# Antibody contacts on a Planosporangium DUF2795 domain

This site asks an antibody to bind a surface of mixed chemistry. Aromatic rings lie among amides and charged groups on helices and neighboring loops, so covering the nonpolar faces risks burying polar atoms that need partners. The target is a DUF2795 domain-containing protein from Planosporangium, possibly a single domain of it.

Target sequence: MTLDAFLDHVYQYHGQERLARVDIHRAAVTADLPADQLAILDGLPEGEYSQDEAAEALRQVPELLSPGDTGTTPSRSGASDQA

Starting antibody Fv: VH: QVQLQESGPGLVKPSETLSLTCTVSGGSISNRSDIWGWIRQPPGKGLEWIGSIFYDGFTFYNPSLKSRVTISVDTSKNQFSLKMNSMTAADTAVYYCARGRRVNPGSDSRYSGNTFDYWGQGTLVTVSS VL: QSALTQPPSVSGAPGQRVAISCTGSSANIGAGKAVHWYQQLPRTAPKLLIYGNSNRASGVPDRFSGSQSGTSASLVITGLQPEDEADYFCQSDDLSLVAIVFGTGTKVTVL

Predicted starting complex, target first:
């Protein structure tokens, strides 16, 4: 199951335009997603996301974790840092 | 017009596994916009959602039942199925299959979630020794 | 504990108004999750009545209406008729449980 397919199911299941990181993550754990996908989800910044925003942010998580990367910070529209 | 029909045994012994199948006609289970749900109702009591499955097998379960429930889909037969292990007398209920569909909220920022717009007739499952 | 609580029964004479409450929490109705309502006539499957808090399903008379405020929702039947005698269930989505949740159910009796 791809992360895009997972997001499709979660947003359809909740019927909600925007979901908080905690709700996306809880759904992923409840659905028993593979550990490599859960690791990507762990890198999602705190905030609220439309489906498209979540997909874009998740695509950038592996790039942000690359060694020696000085990469671009992803957009934080509707997102906030978590302590 | 979509129609759903539950099939399976009406009597199950304690500790055994319930197995039910829902056959869908007048529509396709392969529609990616739908979820296919199992809901049960003990006699004289309320409705309890068991779980729902998408056409590709992705499933959400009631957390109180998840450890003993498996829902599956067979798109070639236009069917989805329920297995529930370790049945007890508390599991005696009418079991329904239903189609869940996200309702379009229009411009309303409040989303409707999924409603169950078509239901099977229900099948009584009695757990008795 | 059910995530959505309804009164066990309400009653009214023909032509009167009855209201059924559905009380939730900040994890469901209070989080903005919509409430849907089902009518269940004796010995039949539930039938969708109201969706998205206030929209009537196809074929449902306008004497049925729904509303939501805070962590609760309400189904109102005006002009109560004998055929309205049934069980009524609310339904929503709970973000904390990651689950679809039904209310405890209300029997409407027409006197």
């Amino acid at each position: 199951m791809t992360l895009d397919a997972f997001l499709d199911h979660v947003y359809q299941y909740h019927g909600q335009e925007r979901l908080a990181r905690v709700d996306i993550h809880r759904a992923a754990v409840t659905a028993d997603l593979p550990a490599d996908q859960l690791a990507i989800l762990d890198g999602l910044p705190e905030g609220e996301y439309s489906q498209d925003e979540a997909a874009e942010a998740l695509r950038q998580v592996p790039e942000l974790l690359s060694p020696g990367d000085t990469g671009t910070t992803p957009s934080r529209s509707g997102a906030s840092d978590q302590a | 017009q979509v129609q759903l029909q539950e099939s399976g045994p009406g009597l199950v012994k304690p500790s055994e596994t319930l197995s039910l199948t829902c056959t869908v006609s007048g529509g396709s289970i392969s529609n990616r916009s739908d979820i296919w749900g199992w809901i049960r109702q003990p006699p004289g009591k309320g409705l309890e959602w068991i779980g729902s499955i998408f056409y590709d097998g992705f499933t959400f379960y009631n957390p109180s039942l998840k450890s003993r429930v498996t829902i599956s889909v067979d798109t070639s037969k236009n069917q989805f199925s329920l297995k529930m292990n370790s049945m007890t007398a508390a599991d005696t209920a009418v079991y329904y299959c239903a189609r869940g569909r996200r309702v379009n909220p229009g411009s309303d920022s409040r989303y409707s979630g999924n409603t169950f717009d078509y239901w099977g007739q229900g099948t009584l499952v009695t757990v008795s020794s | 504990q059910s995530a959505l609580t309804q009164p066990p029964s309400v009653s009214g004479a023909p032509g009167q108004r009855v209201a059924i409450s559905c009380t939730g929490s900040s994890a469901n109705i209070g989080a903005g999750k919509a409430v849907h309502w089902y009518q269940q006539l004796p010995r039949t499957a539930p039938k969708l009545l109201i969706y998205g808090n206030s929209n009537r399903a196809s074929g449902v008379p306008d004497r049925f209406s729904g509303s939501q405020s805070g962590t609760s929702a309400s189904l109102v039947i005006t002009g109560l008729q004998p055929e309205d005698e049934a069980d009524y269930f609310c339904q929503s989505d709970d973000l904390s449980l990651v689950a679809i949740v039904f209310g405890t159910g209300t029997k409407v009796t027409v006197l």

All structures and changes in binding described here are computed, not measured. HC and LC mark the antibody's heavy and light chains, and residues without a chain label belong to the target. Numbering is sequential along each chain. Each trial is compared with the current lead, initially the starting Fv.

## CDR-H3 and the neighboring heavy-chain loops

In trial 1, HC Gly100Arg in CDR-H3 is predicted to improve binding and becomes the current lead. Glycine makes no steady target contact, whereas arginine lies against Tyr13 and hydrogen-bonds to its backbone. Its long stem and polar tip plausibly serve both needs at once. Elsewhere, HC Ile35 gains contact with Gln12 and HC Phe60 with Ala27, while HC Arg32 loses its salt bridge to Asp8. LC Lys33 trades hydrogen bonds to His14 and Gln16 for a salt bridge to Asp23.

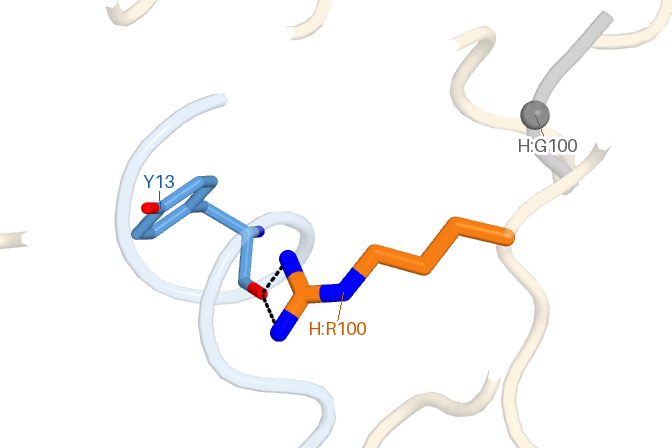
HC Gly100Arg beside Tyr13, with the old side chain in gray, the new one in orange and target residues in blue. Throughout, dashed lines are the polar contacts of just the one model drawn; the text goes by what most predictions agree on, which may be fewer bonds.

Trial 2, HC Tyr111Asn, leaves predicted affinity about the same and is not kept. Neither side chain holds a steady target contact in this background, so the ring appears dispensable.

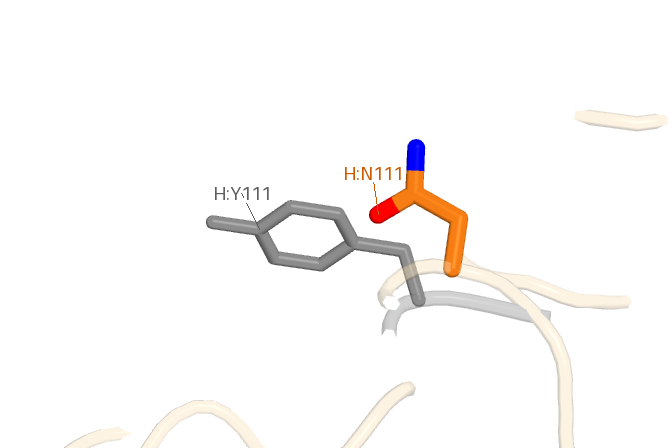
HC Tyr111Asn, with no target residue close enough to draw.

HC Asp56Glu, in trial 3, is computed to be unfavorable and is dropped. This CDR-H2 aspartate hydrogen-bonds to His9, but the longer glutamate only grazes it. The shorter reach may place the carboxylate better, although the loss of contact between HC Phe60 and Ala27 could also matter.

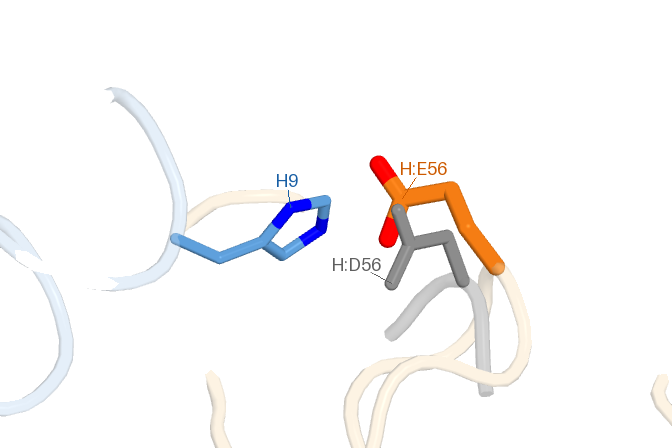
HC Asp56Glu beside His9.

In trial 4, HC Ser109Glu has a neutral predicted effect, and serine stays. Serine at this CDR-H3 position only brushes Glu17, and glutamate finds no steady partner, so little is lost or gained.

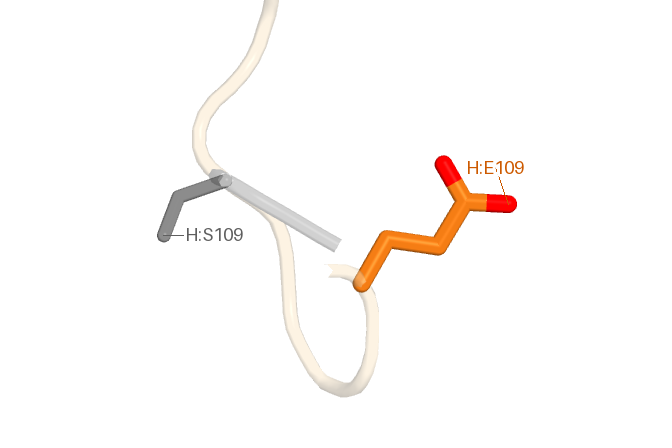
HC Ser109Glu, with the old binder laid onto the new pose and no target residue close enough to draw.

Trial 5, HC Ser33Tyr in CDR-H1, produces no clear change in predicted binding and is set aside. Ring packing against Gln12 replaces a hydrogen bond from the antibody backbone to that residue. HC Ile35 loses its own Gln12 contact while HC Arg32 regains Asp8, and these exchanges may roughly cancel.

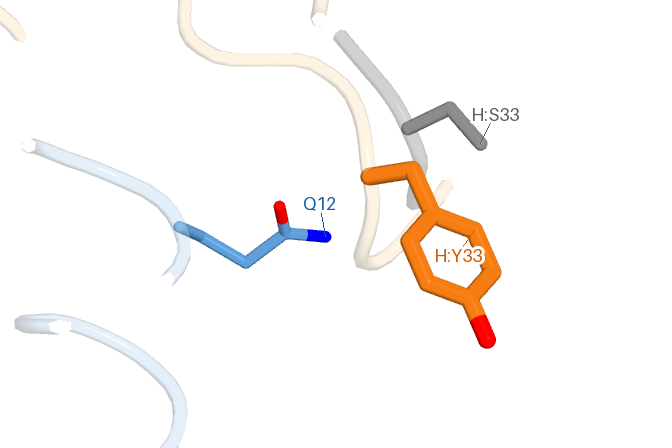
HC Ser33Tyr beside Gln12.

## The light chain around His14

With LC Lys33Arg in trial 6, predicted affinity increases, and the mutation is carried forward. The CDR-L1 lysine forms a salt bridge with Asp23. Arginine instead rests against His14 and Gln16, hydrogen-bonding to the His14 backbone and to Gln16. Its broad, flat guanidinium group probably suits an edge that offers both packing surface and acceptors. LC Asp93 also regains a hydrogen bond to His14.

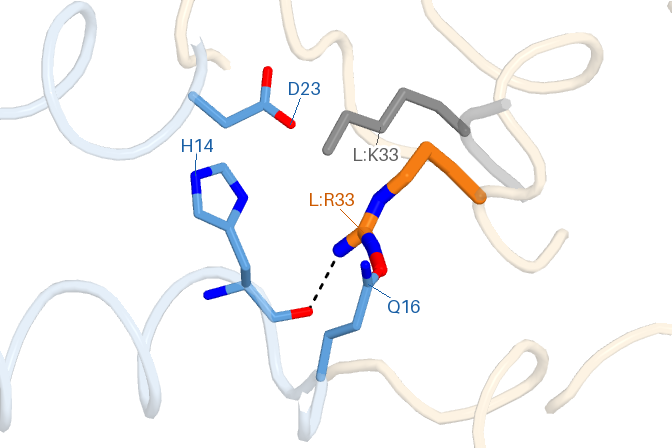
LC Lys33Arg among His14, Gln16 and Asp23.

Trial 7, LC Asp93Phe in CDR-L3, is predicted to bind more tightly and becomes the current lead. Aspartate's hydrogen bond to His14 gives way to packing against both Tyr13 and His14. Covering these rings with a nonpolar group seems worth more than keeping a charged partner there. LC Arg33 meanwhile exchanges its hydrogen bonds for a salt bridge to Asp23.

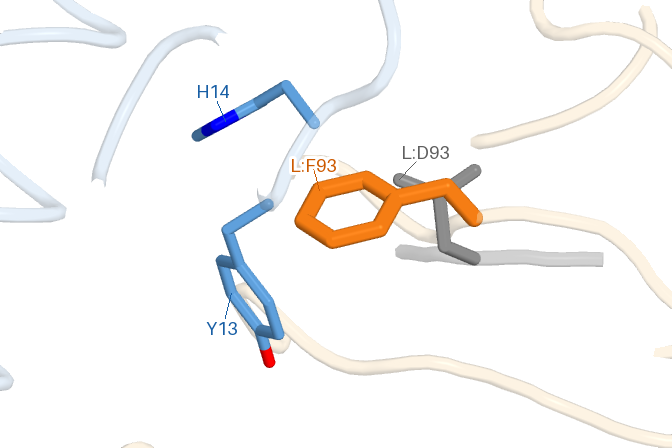
LC Asp93Phe beside Tyr13 and His14.

## The heavy-chain face over His9, Gln12 and Tyr13

In trial 8, HC Phe54Arg is predicted to impair binding severely and is discarded. The CDR-H2 phenylalanine sits against His9 and Gln12. The variant yields no reliable model of the complex, so its contacts are unknown, but a flexible, charged chain may be a poor substitute for a closely fitted ring.

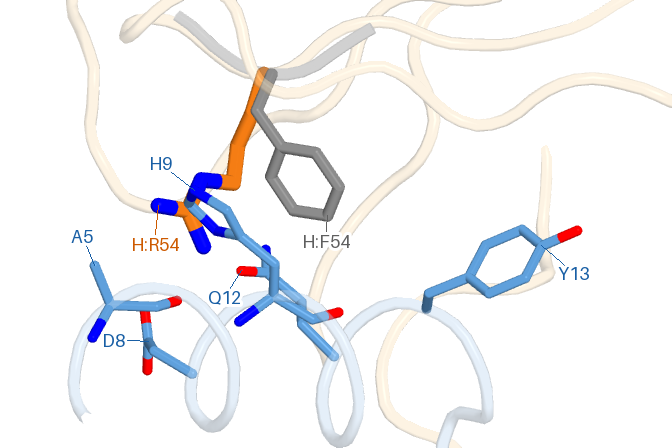
HC Phe54Arg laid onto the earlier design's pose, near Asp8, His9, Gln12 and Tyr13.

HC Phe54Tyr, in trial 9, is also computed to be strongly unfavorable and is dropped. Again no dependable pose emerges. Tyrosine adds only a hydroxyl, which suggests that this position has little tolerance for extra length or polarity.

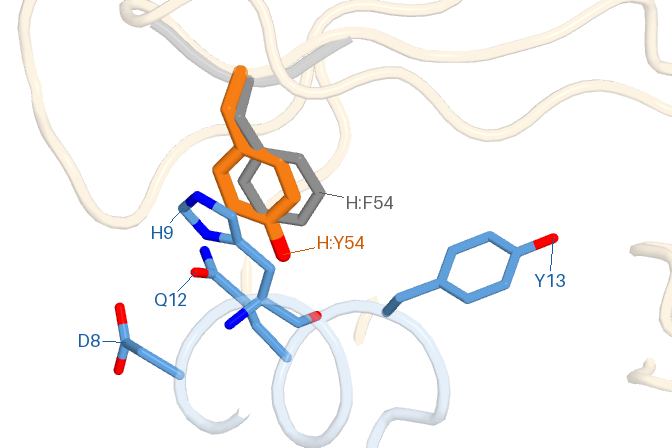
HC Phe54Tyr laid onto the earlier design's pose, near Asp8, His9, Gln12 and Tyr13.

Trial 10 combines HC Ile35Ser with HC Phe60Ile. Predicted affinity decreases sharply, and neither is kept. Serine hydrogen-bonds to Gln12 where isoleucine packs, and the smaller residue at HC 60 still touches Tyr13. However, HC Trp49 loses Tyr13, HC Phe58 loses Ala31, and HC Lys66 loses its bond to the Thr30 backbone. Shrinking both side chains may loosen this face despite some new contacts, but their separate effects are unknown.

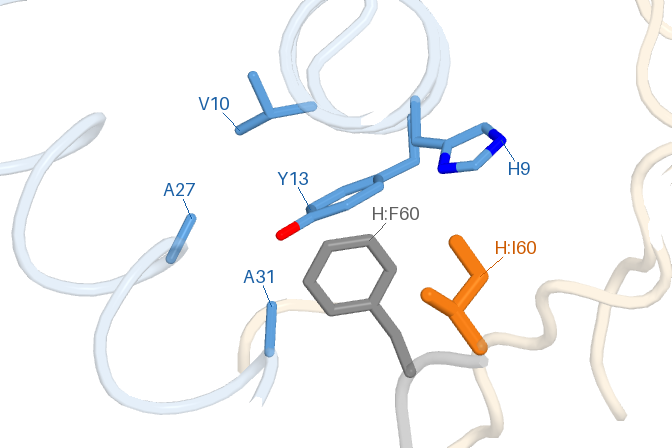
HC Phe60Ile among His9, Val10, Tyr13, Ala27 and Ala31.

For HC Phe54Pro with LC Phe93Thr, in trial 11, the predicted effect is strongly negative, and the pair is discarded. It removes one ring from His9 and Gln12 and another from Tyr13 and His14, and proline may also distort CDR-H2. The complex cannot be modelled with confidence, and neither mutation can be singled out.

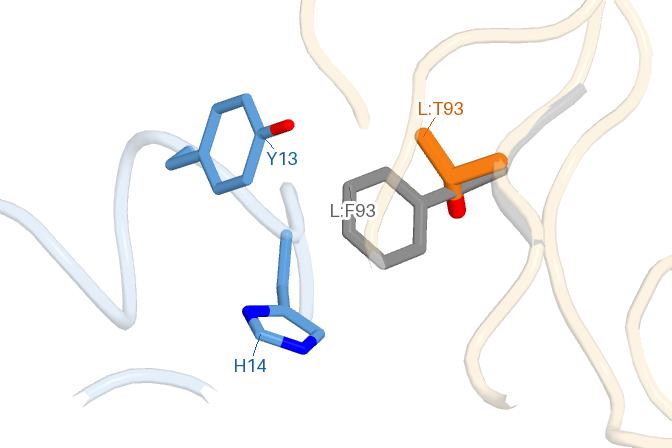
LC Phe93Thr laid onto the earlier design's pose, near Tyr13 and His14.

Trial 12 repeats HC Asp56Glu on the current lead, where predicted binding is essentially unchanged and aspartate is retained. The His9 hydrogen bond again fades to a marginal touch, but here HC Phe54 gains contact with Tyr13. Taken with trial 3, this suggests that the cost of losing the bond depends on the surrounding packing.

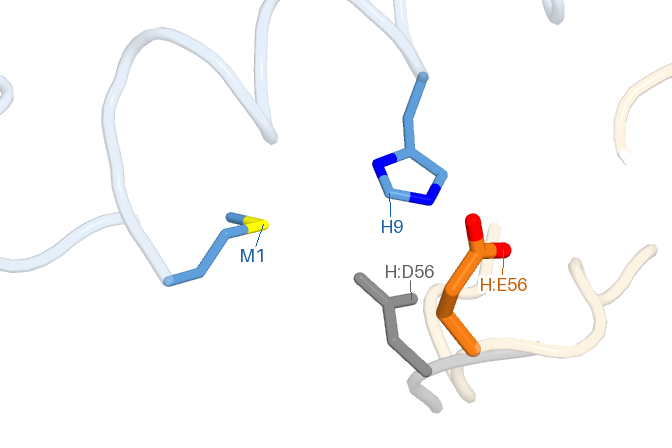
HC Asp56Glu near Met1 and His9.

## CDR-L3 and the surrounding heavy-chain loops

In trial 13, LC Phe93Tyr is predicted to bind more weakly and is not adopted. Tyrosine keeps the packing on Tyr13 and His14 and adds a hydrogen bond to His14, so the contacts do not explain the loss. The bond may fail to repay the cost of taking the hydroxyl out of water.

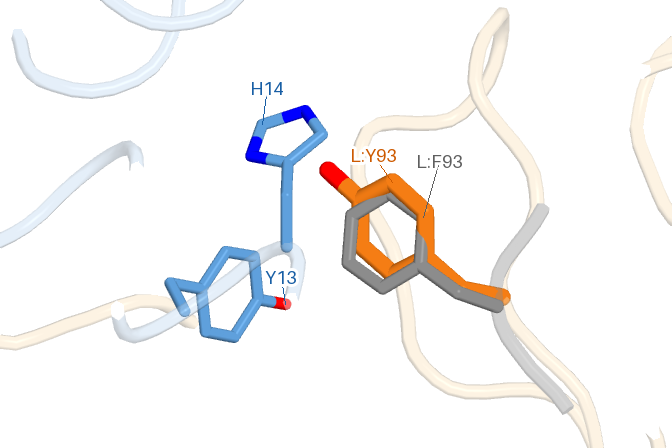
LC Phe93Tyr beside Tyr13 and His14.

Trial 14 pairs HC Ser33Lys with LC Ile100Pro. The predicted effect is positive, and both enter the current lead. Lysine keeps serine's main-chain hydrogen bond to Gln12, while proline, in CDR-L3, gives up most of isoleucine's contact with Tyr13. That target residue gains packing from HC Phe54 and HC Arg100, and its backbone gains a hydrogen bond from HC Asn114. The heavy chain may settle more closely around it, but neither mutation can be credited alone.

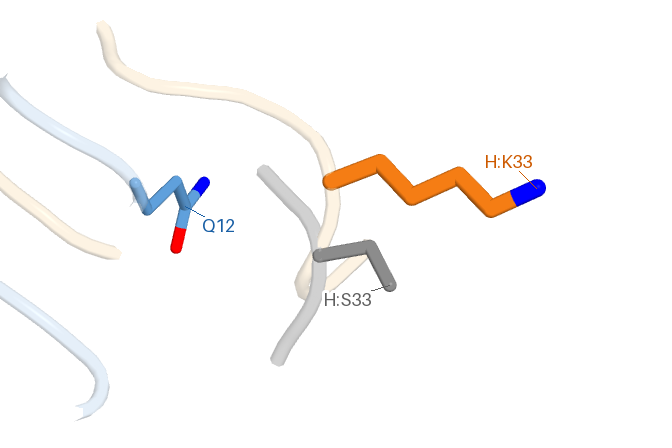
HC Ser33Lys beside Gln12.

With HC Ser109Gln in trial 15, predicted affinity holds level, so serine remains. Glutamine reaches farther, lying against Gln16 and hydrogen-bonding to the backbones of Glu17 and Arg18. These peripheral contacts may merely replace interactions with water.

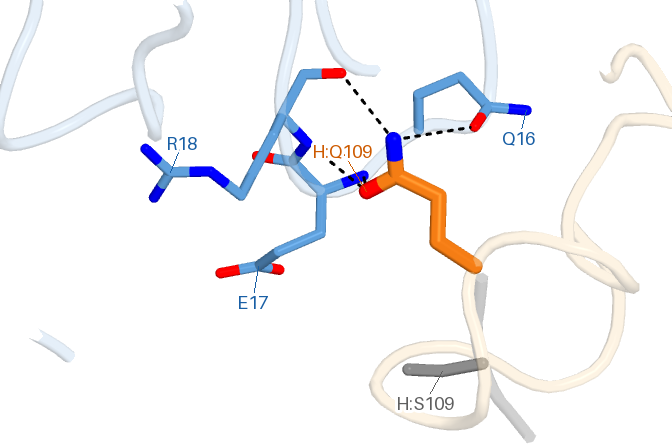
HC Ser109Gln beside Gln16, Glu17 and Arg18.

LC Pro100Arg, in trial 16, is predicted to impair binding and is dropped. Where proline makes slight contact with Tyr13, arginine hydrogen-bonds to its backbone. However, HC Asn114 loses its bonds to the Gln12 and Tyr13 backbones, and HC Gly113 loses its main-chain bond to Gly15. The large side chain appears to disrupt a more valuable CDR-H3 network.

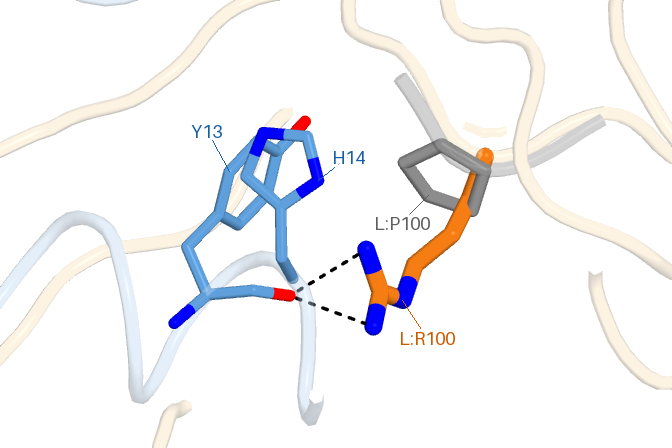
LC Pro100Arg near Tyr13 and His14.

In trial 17, HC Asp56Pro is computed to be unfavorable and is not kept. Proline loses the His9 hydrogen bond and makes no steady target contact, although HC Phe60 gains one with Thr30. Since glutamate loses that bond without penalty in trial 12, proline's backbone constraint may contribute.

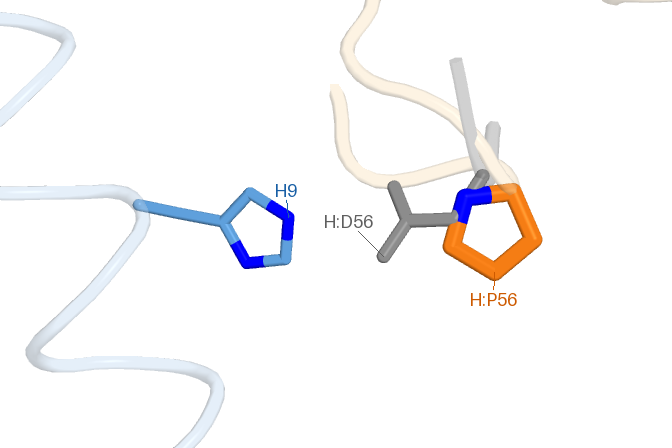
HC Asp56Pro near His9.

## What the target asks of a binder

The best design is the lead from trial 14, carrying HC Ser33Lys, HC Gly100Arg, LC Lys33Arg, LC Asp93Phe and LC Ile100Pro. It is predicted to bind far more tightly than the starting Fv, with a confidently modelled interface.

Its sequence: VH: QVQLQESGPGLVKPSETLSLTCTVSGGSISNRKDIWGWIRQPPGKGLEWIGSIFYDGFTFYNPSLKSRVTISVDTSKNQFSLKMNSMTAADTAVYYCARRRRVNPGSDSRYSGNTFDYWGQGTLVTVSS VL: QSALTQPPSVSGAPGQRVAISCTGSSANIGAGRAVHWYQQLPRTAPKLLIYGNSNRASGVPDRFSGSQSGTSASLVITGLQPEDEADYFCQSFDLSLVAPVFGTGTKVTVL

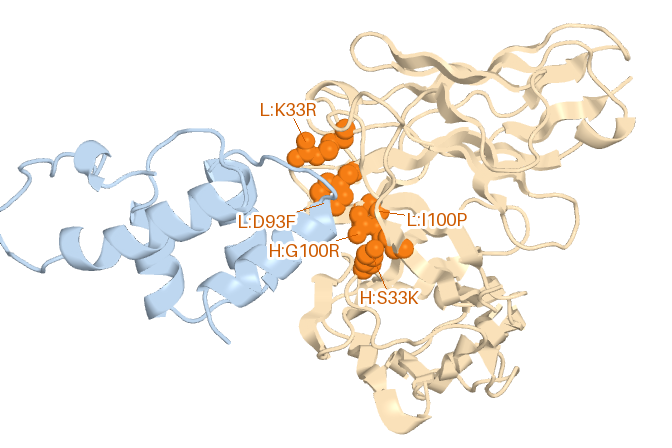
The whole final complex, with the target in pale blue, the binder in pale orange and side chains that differ from the start as orange spheres.

The predictions favor nonpolar packing around His9, Gln12, Tyr13 and His14, with Tyr13 at the center. Phenylalanine is preferred at HC 54 and LC 93, even over tyrosine. HC Ile35 and HC Phe60 are best retained together. HC Trp49, HC Phe58 and LC Val98 supply further packing, though no trial varies them.

Polar contacts complete the modelled interface. Arginine is favored at HC 100, against the Tyr13 ring and backbone, and at LC 33, near Gln16 and Asp23. Aspartate is the safest residue tried at HC 56, facing His9. HC Lys33 and LC Pro100 are supported as a pair, while HC 109 and HC 111 tolerate the substitutions tried.

The predictions argue against adding hydroxyls to the two key phenylalanines, putting proline at HC 56, or placing arginine at LC 100, where it appears to disturb CDR-H3's hold on the Gln12 to Gly15 backbone. An extra hydrogen bond does not by itself raise predicted affinity at this site.